# Reading a nanobody's interface with RidA

The target is the enamine deaminase RidA, of the YjgF/YER057c/UK114 family.

Target sequence: MRAIVPPGMENFPAQSGYSPGMICNGFLFMAGQLGRDAQMNVIADPEAQFARAFENVGRILTEAGCAVRDIVDLTTFHVGLQSHIGLFKQVRDRFMQGHQPPWTAIGIVELSRPGLLVEIKATARLPVA

Starting nanobody, numbered sequentially along the chain: QVQLVESGGGLVQPGGSLRLSCAASGFTFDDFVMNWVRQPPGKGLEWVSDISEDGKKKTYADSVEGRFTIIRDNDKKMVYLQMTSLKTEDTAVYYCARGYNFPQFPHSLSFLSYEGQGTQVTVSS

In silico complex, binder last:
Amino acid sequence: MRAIVPPGMENFPAQSGYSPGMICNGFLFMAGQLGRDAQMNVIADPEAQFARAFENVGRILTEAGCAVRDIVDLTTFHVGLQSHIGLFKQVRDRFMQGHQPPWTAIGIVELSRPGLLVEIKATARLPVA
Amino acid sequence: QVQLVESGGGLVQPGGSLRLSCAASGFTFDDFVMNWVRQPPGKGLEWVSDISEDGKKKTYADSVEGRFTIIRDNDKKMVYLQMTSLKTEDTAVYYCARGYNFPQFPHSLSFLSYEGQGTQVTVSS
Repeated sequence: MRAIVPPGMENFPAQSGYSPGMICNGFLFMAGQLGRDAQMNVIADPEAQFARAFENVGRILTEAGCAVRDIVDLTTFHVGLQSHIGLFKQVRDRFMQGHQPPWTAIGIVELSRPGLLVEIKATARLPVA
Repeated sequence: QVQLVESGGGLVQPGGSLRLSCAASGFTFDDFVMNWVRQPPGKGLEWVSDISEDGKKKTYADSVEGRFTIIRDNDKKMVYLQMTSLKTEDTAVYYCARGYNFPQFPHSLSFLSYEGQGTQVTVSS
């Protein structure tokens, strides 16, 4: 097993007790990603927040040598799902560039900090070596 | 509704300077990366520069690095492009744009939204 820690997330294992990603048996398992910056500030604008959450997924993919097309499963957790799902789909589709992984979306009561609207849980395959 | 209004273009001689301005409204300006793109005569759009939400990270196309400076003022909701040492190949319509910064697709024009008419910069003797 190999931990994946992209630039900008170097302190997460020591400070928060989890790895951003983990490679095992040809798959990349990613911790849920949130719409917050490197200083842990929550992005207030919903569209920008959703884009930042996907940006953070992309950072882990890149560090692991994966592309967006290598995502094999997508689960998303939403505060206010009914209010935001249309906008979220637009941002998702721009990130995915035509890739269509299996997707589960679930409405929840709250995330780890006030103002968070989404957590994105993705799993990717490693490219064939 | 999103509006981006560019200004400050004009005719200038090679080696000259201009400062372009972009006024933004209708969205949470402080939460978006802002960009300048340009369209030279008879050519497609090309990316010029971007600036992070807080203004601390700036990147430039190789062709303009060292000559152009991108600046933002989040209080006034403004983006600027300070251009110096202008060359005839800098002749273009310049647009400001907002967009996403996905690491898999750096500087991709397909993630940018630009709503204005742009501002013409003409560099000639």

All structures and binding outcomes here are computed predictions, and experiments could show something different.

## The CDR3 loop and its neighbours

Q: The binder's Phe105 rests against target Val68 and Gln97, and its Phe111 against target Arg94 and Gln97. How do aspartate in place of Phe105 and tyrosine in place of Phe111 alter recognition?

A: Predicted recognition worsens, so the starting design remains the baseline. The variant cannot be placed reliably. Added polarity may suit these contacts poorly, though neither replacement can be singled out.

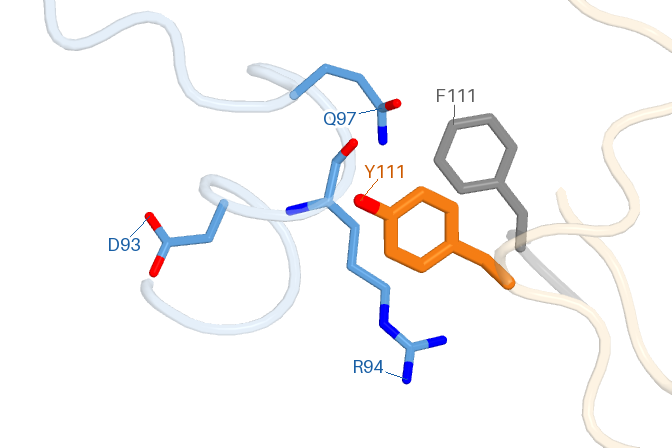
Tyrosine in place of Phe111, overlaid on the baseline pose near target Arg94 and Gln97, with the old side chain gray, the new one orange and target residues blue. The close-ups each come from a single predicted structure, whose polar contacts are dashed; the text goes by what most predictions agree on, which may be fewer bonds.

Q: The binder's Phe102 lies against target Ala51, Glu55, Arg94 and Phe95, while Phe111 meets target Arg94 and Gln97. Does isoleucine in place of Phe102, with valine in place of Phe111, gain affinity?

A: No, predicted affinity falls sharply, and no clear binding arrangement emerges. Smaller, branched side chains probably cannot cover the surface that the two rings did.

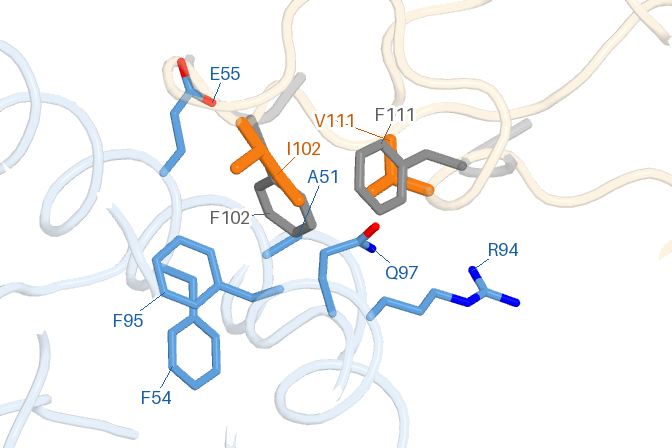
Isoleucine in place of Phe102 and valine in place of Phe111, with target Ala51, Arg94, Phe95 and Gln97.

Q: The binder's Asp31 touches target Ile43 and Asp45, hydrogen bonding to the latter's backbone, and Asn101 grazes target Glu55. Will the target be held less tightly with lysine in place of Asp31 and leucine in place of Asn101?

A: Yes, the prediction is for looser binding. The new contacts are uncertain, so they do not explain the result.

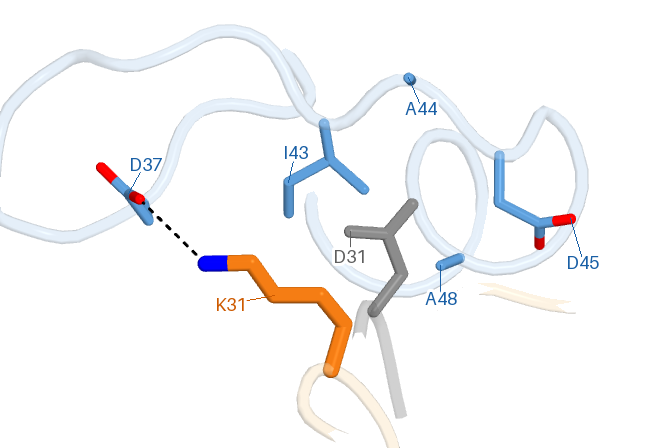
Lysine in place of Asp31, with target Ile43, Asp45 and Ala48.

Q: The binder's Thr28 hydrogen bonds to target Asp45. Its Tyr100 does so to target Glu47, while touching Ala51, Val91 and Arg94. If the baseline had alanine in place of Thr28 and phenylalanine in place of Tyr100, which way would binding move?

A: Steeply downward, by the prediction, with no dependable pose. Each replacement removes a hydroxyl that bonded to a target carboxylate, which may account for the loss.

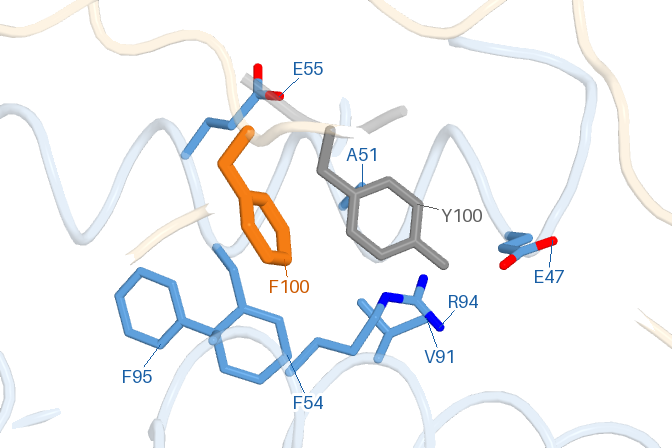
Phenylalanine in place of Tyr100, with target Glu47, Ala51, Val91 and Arg94.

Q: The binder's Pro103 sits against target Glu55, Gly58 and Arg59. Its Gln104 touches target Val68 and hydrogen bonds to Thr62 and the Cys66 backbone. How is binding affected by arginine in place of Pro103 and tyrosine in place of Gln104?

A: Negatively, as modelled, and the binder's position is unclear. Bulkier residues may fit badly against this helix, and losing proline could loosen the loop.

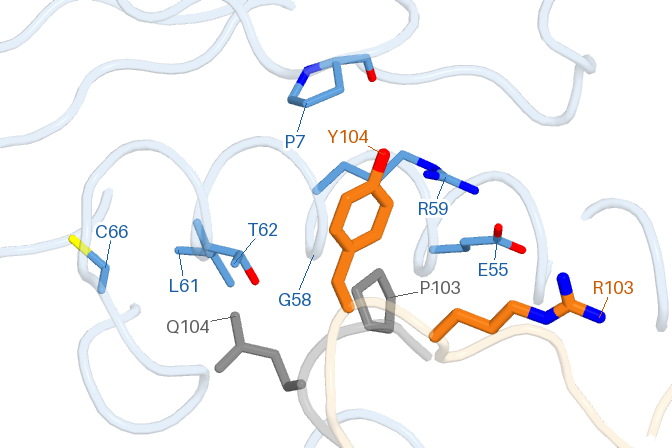
Arginine in place of Pro103 and tyrosine in place of Gln104, overlaid on the baseline pose near target Gly58, Arg59 and Thr62.

Q: The binder's Glu53 forms a salt bridge with target Arg52, and Tyr100 bonds to target Glu47. True or false: aspartate in place of Glu53 and phenylalanine in place of Tyr100 leave binding about the same?

A: False; predicted binding is far worse, with no trustworthy structure. Both variants lacking the Tyr100 hydroxyl have fared badly, which casts suspicion on that replacement without isolating it.

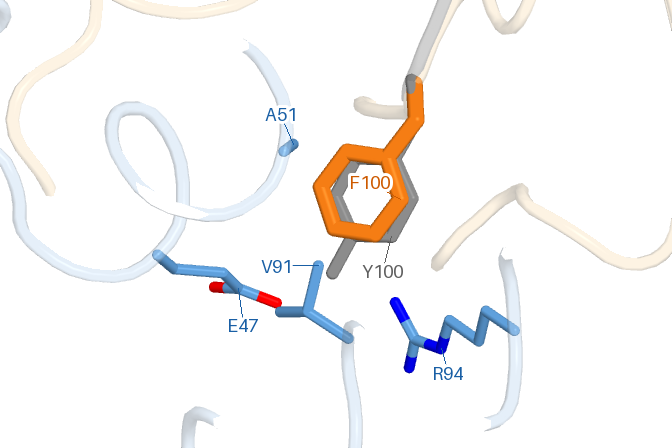
Phenylalanine in place of Tyr100, beside target Glu47, Ala51, Val91 and Arg94.

Q: The binder's Phe32 contacts target Asp45, Glu47 and Ala48, and Pro103 lies along the target helix at Gly58. How do lysine in place of Phe32 and asparagine in place of Pro103 alter recognition?

A: Modelled recognition worsens greatly, leaving the contacts unresolved. Lysine might seem a match for the acidic residues, but the shapes of the two original rings may matter more.

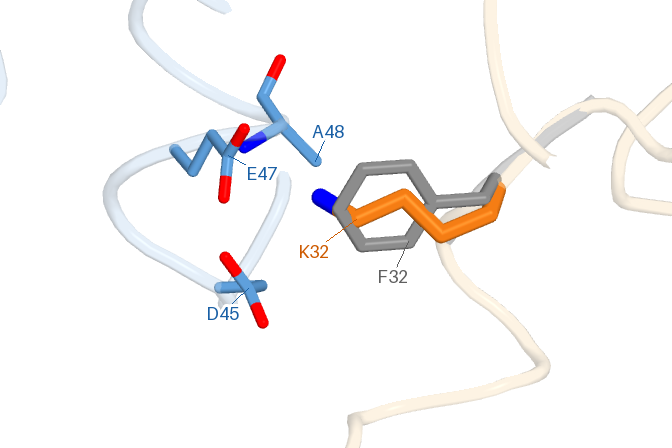
Lysine in place of Phe32, overlaid on the baseline pose near target Asp45, Glu47 and Ala48.

Q: The binder's Gln104 bonds to target Thr62 and Cys66, and Phe111 leans on target Arg94 and Gln97. Does glycine in place of both Gln104 and Phe111 gain affinity?

A: No, predicted affinity drops, and no settled pose appears. Glycine has no side chain to supply those contacts and probably makes the loop floppier.

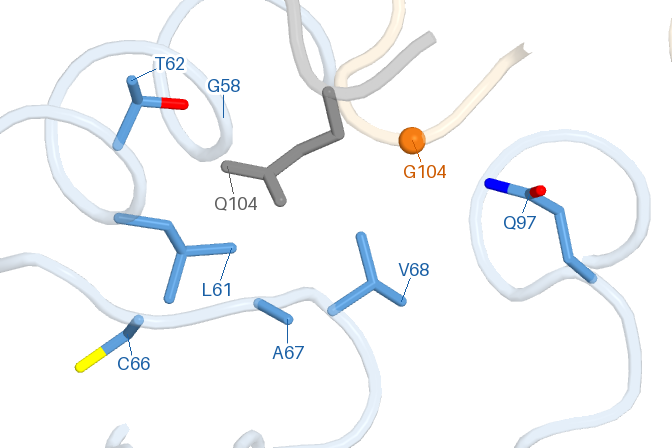
Glycine in place of Gln104, with target Thr62, Cys66 and Val68.

## CDR1 and CDR2

Q: The binder's Thr28 and Asp31 both touch and hydrogen bond to target Asp45, and Asp31 also meets target Ile43. Will the target be held less tightly with alanine in place of Thr28 and tyrosine in place of Asp31?

A: No, tighter binding is predicted, and this variant becomes the baseline. Ala28 still touches target Asp45, while Tyr31 lies against target Ile43 and Ala48. Elsewhere, the binder's Phe32 leaves Asp45, and its Gln104 gains a hydrogen bond to the target's Gly58 backbone.

Covering nonpolar surface with a ring, and removing a negative charge beside Asp45, may outweigh the lost hydrogen bonds. The credit belongs to the pair.

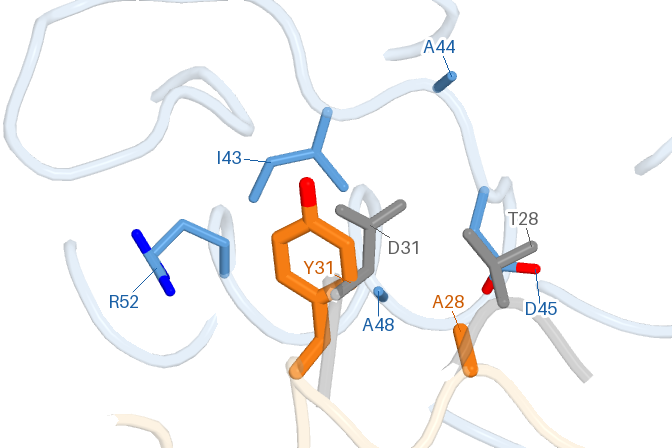
Alanine in place of Thr28 and tyrosine in place of Asp31, with target Ile43, Asp45 and Ala48.

Q: In this baseline, the binder's Glu53 sits near the like charge of target Glu55. With aspartate in place of Glu53, which way would binding move?

A: Upward, by the prediction, and the replacement is carried forward. Asp53 forms a salt bridge with target Arg52, and Gln104 gains a bond to the target's Val68 backbone. The shorter side chain seems to exchange repulsion for attraction. Its earlier poor showing may therefore reflect the accompanying Phe100, although the baseline also differed.

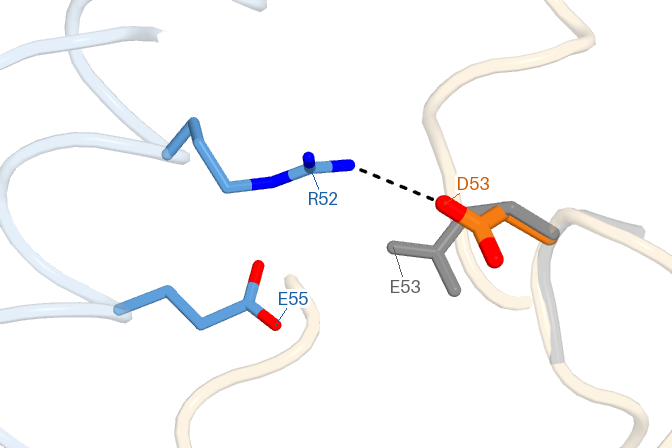
Aspartate in place of Glu53, with target Arg52 and Glu55.

## Around target Arg94, Gln97 and Glu47

Q: The binder's Phe105 touches target Val68 and Gln97, while Ser113 only brushes target Arg94. How is binding affected by leucine in place of Phe105 and aspartate in place of Ser113?

A: Positively, as computed, and both join the baseline. Leu105 keeps the contact with target Gln97, and Asp113 makes a salt bridge with target Arg94, though Gln104 loses its bond to target Val68. The new charge pair is a plausible cause, but it is not tested alone.

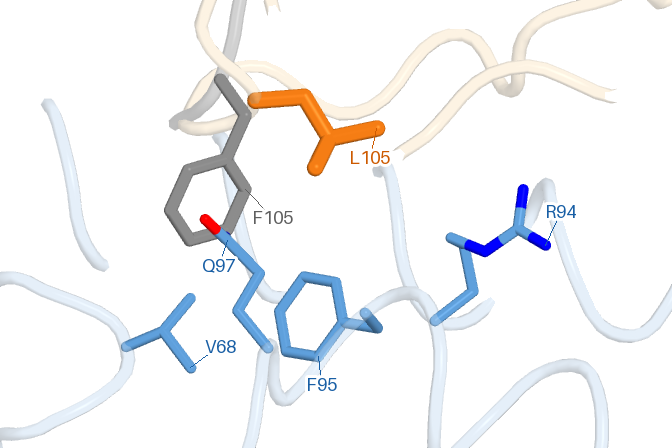
Leucine in place of Phe105, with target Val68, Arg94 and Gln97.

Q: The binder's Arg98 forms a salt bridge with target Glu47, and Leu112 scarcely reaches target Arg94. True or false: tyrosine in place of Arg98 and glutamine in place of Leu112 leave binding about the same?

A: False; the variant is predicted to bind far worse and cannot be positioned with confidence. Losing the positive partner of Glu47 is a likely cost, though Leu112 might also support the loop.

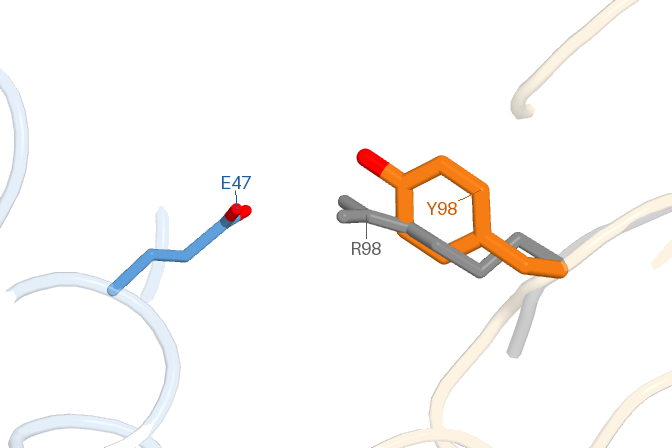
Tyrosine in place of Arg98, overlaid on the baseline pose near target Glu47.

Q: The binder's Phe32 now rests on target Glu47 and Ala48, and Leu105 on target Gln97. How does asparagine in place of both Phe32 and Leu105 alter recognition?

A: Predicted recognition becomes much worse. Asn105 touches and hydrogen bonds to target Gln97, but Asn32 makes no lasting contact. The binder's Tyr100 also loses target Val91, and its Phe102 loses target Phe54. The added hydrogen bond apparently cannot repay the lost packing.

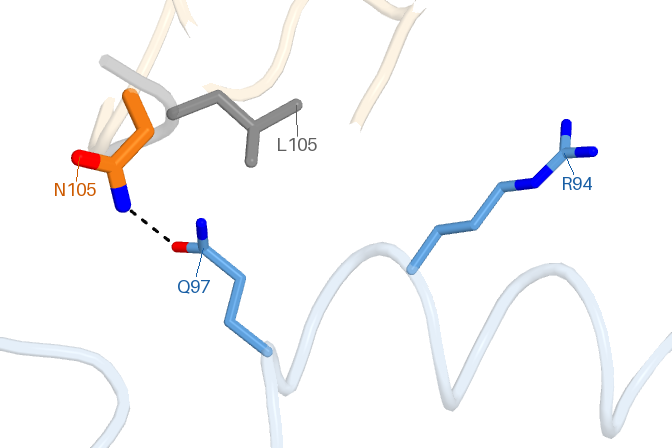
Asparagine in place of Leu105, with target Arg94 and Gln97.

Q: The binder's Tyr100 hydrogen bonds to target Glu47 and lies against Ala51, Val91 and Arg94. Does phenylalanine in place of Tyr100, on its own, gain affinity?

A: No, predicted affinity falls, and the binder shifts. Phe100 loses the hydrogen bond but keeps the other contacts and adds target Glu55 and Phe95. The binder's Phe32 reaches target Ala51, and its Asn101 backbone bonds to target Glu55 and Arg59. Its Phe102, however, loses target Ala51, Phe54 and Arg94.

Only a hydroxyl has been removed, so its bond to Glu47 probably helps hold the loop in position. That fits both earlier variants carrying Phe100.

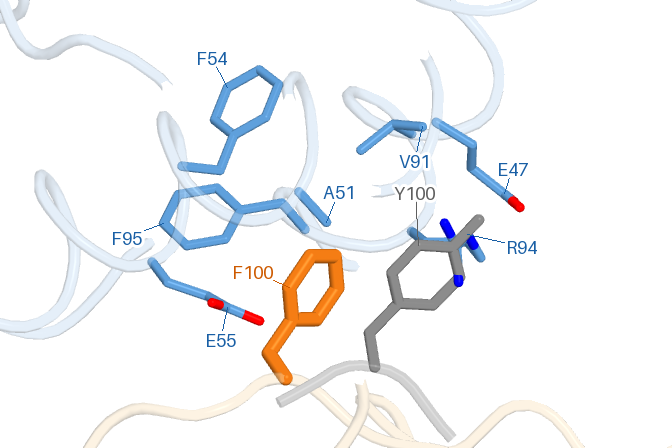
Phenylalanine in place of Tyr100, with target Glu47, Ala51, Glu55, Val91, Arg94 and Phe95.

Q: The binder's Phe32 touches target Glu47 and Ala48, and its Arg98 pairs with that same glutamate. Will the target be held less tightly with asparagine in place of Phe32 and histidine in place of Arg98?

A: Yes, much weaker binding is expected, with no reliable arrangement. Histidine is shorter than arginine and mostly neutral, and asparagine lacks a ring, so both contacts with Glu47 probably suffer.

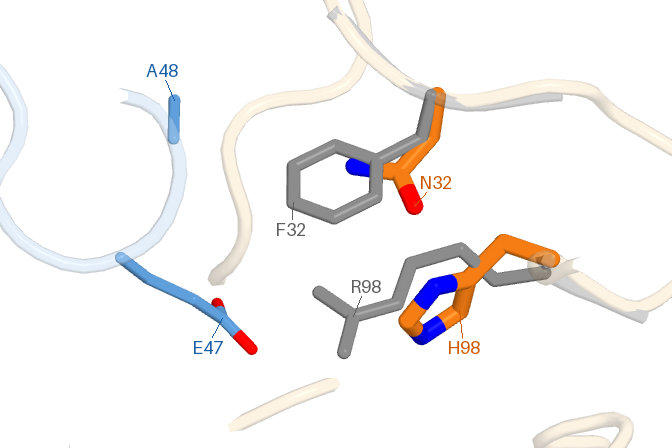
Asparagine in place of Phe32 and histidine in place of Arg98, overlaid on the baseline pose near target Glu47 and Ala48.

Q: The binder's Phe111 lies against target Arg94 and Gln97, and its backbone hydrogen bonds to that arginine. With glutamate in place of Phe111, which way would binding move?

A: Far downward, in the prediction, and the pose becomes uncertain. Despite the nearby positive charge, this site seems to favor a broad nonpolar ring. Glutamate might also repel the binder's own Asp113.

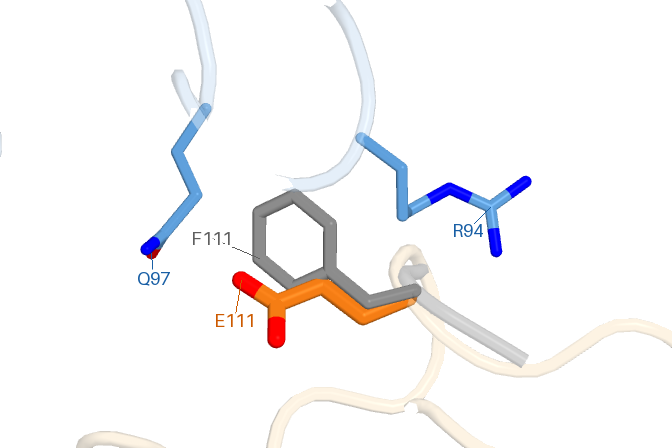
Glutamate in place of Phe111, overlaid on the baseline pose near target Arg94 and Gln97.

## Along the target helix from Arg52 to Thr62

Q: The binder's Asp53 pairs with target Arg52. Its Gln104 touches target Gly58 and Val68, bonding to Thr62 and the Gly58 backbone. How is binding affected by glutamine in place of Asp53 and valine in place of Gln104?

A: Very negatively, as modelled, with no clear set of contacts. Glutamine cannot make the salt bridge and valine cannot make side-chain hydrogen bonds, so either or both could be responsible.

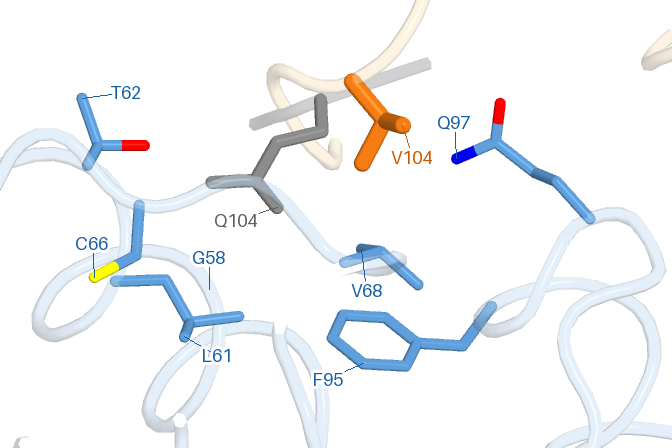
Valine in place of Gln104, overlaid on the baseline pose near target Gly58, Thr62 and Val68.

## The whole interface

The best design carries Ala28, Tyr31, Asp53, Leu105 and Asp113. It is predicted to bind far better than the starting nanobody, with a confidently modelled interface.

Final sequence: QVQLVESGGGLVQPGGSLRLSCAASGFAFDYFVMNWVRQPPGKGLEWVSDISDDGKKKTYADSVEGRFTIIRDNDKKMVYLQMTSLKTEDTAVYYCARGYNFPQLPHSLSFLDYEGQGTQVTVSS

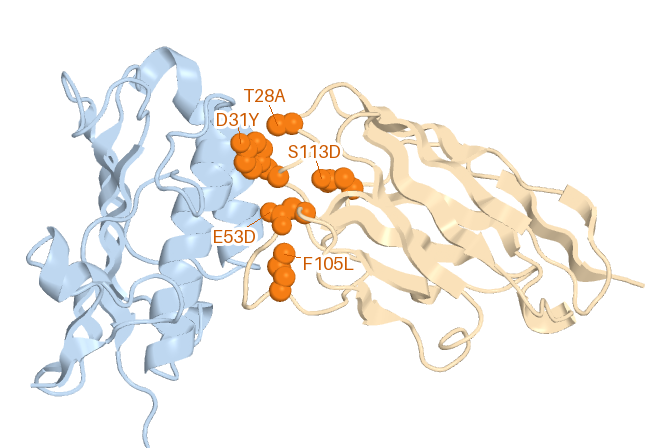
The final complex, with the target pale blue, the binder pale orange and side chains that differ from the start as orange spheres.

The predictions favor a binder with aromatic residues against the target's helices: Phe32, Tyr100, Phe102 and Phe111. Single replacements support the Tyr100 hydroxyl and phenylalanine at 111. The case for Phe32 and Phe102, like that for compact Pro103 and hydrogen-bonding Gln104, rests on contacts and paired replacements.

Around this core, they favor well-placed charges: binder Arg98 against target Glu47, the short Asp53 against target Arg52, and Asp113 against target Arg94, the last introduced with Leu105. Tyr31, introduced with Ala28, covers target Ile43 and Ala48.

They argue against trading the core rings for small or charged side chains, neutralising the salt bridges, or removing the hydroxyl that reaches target Glu47.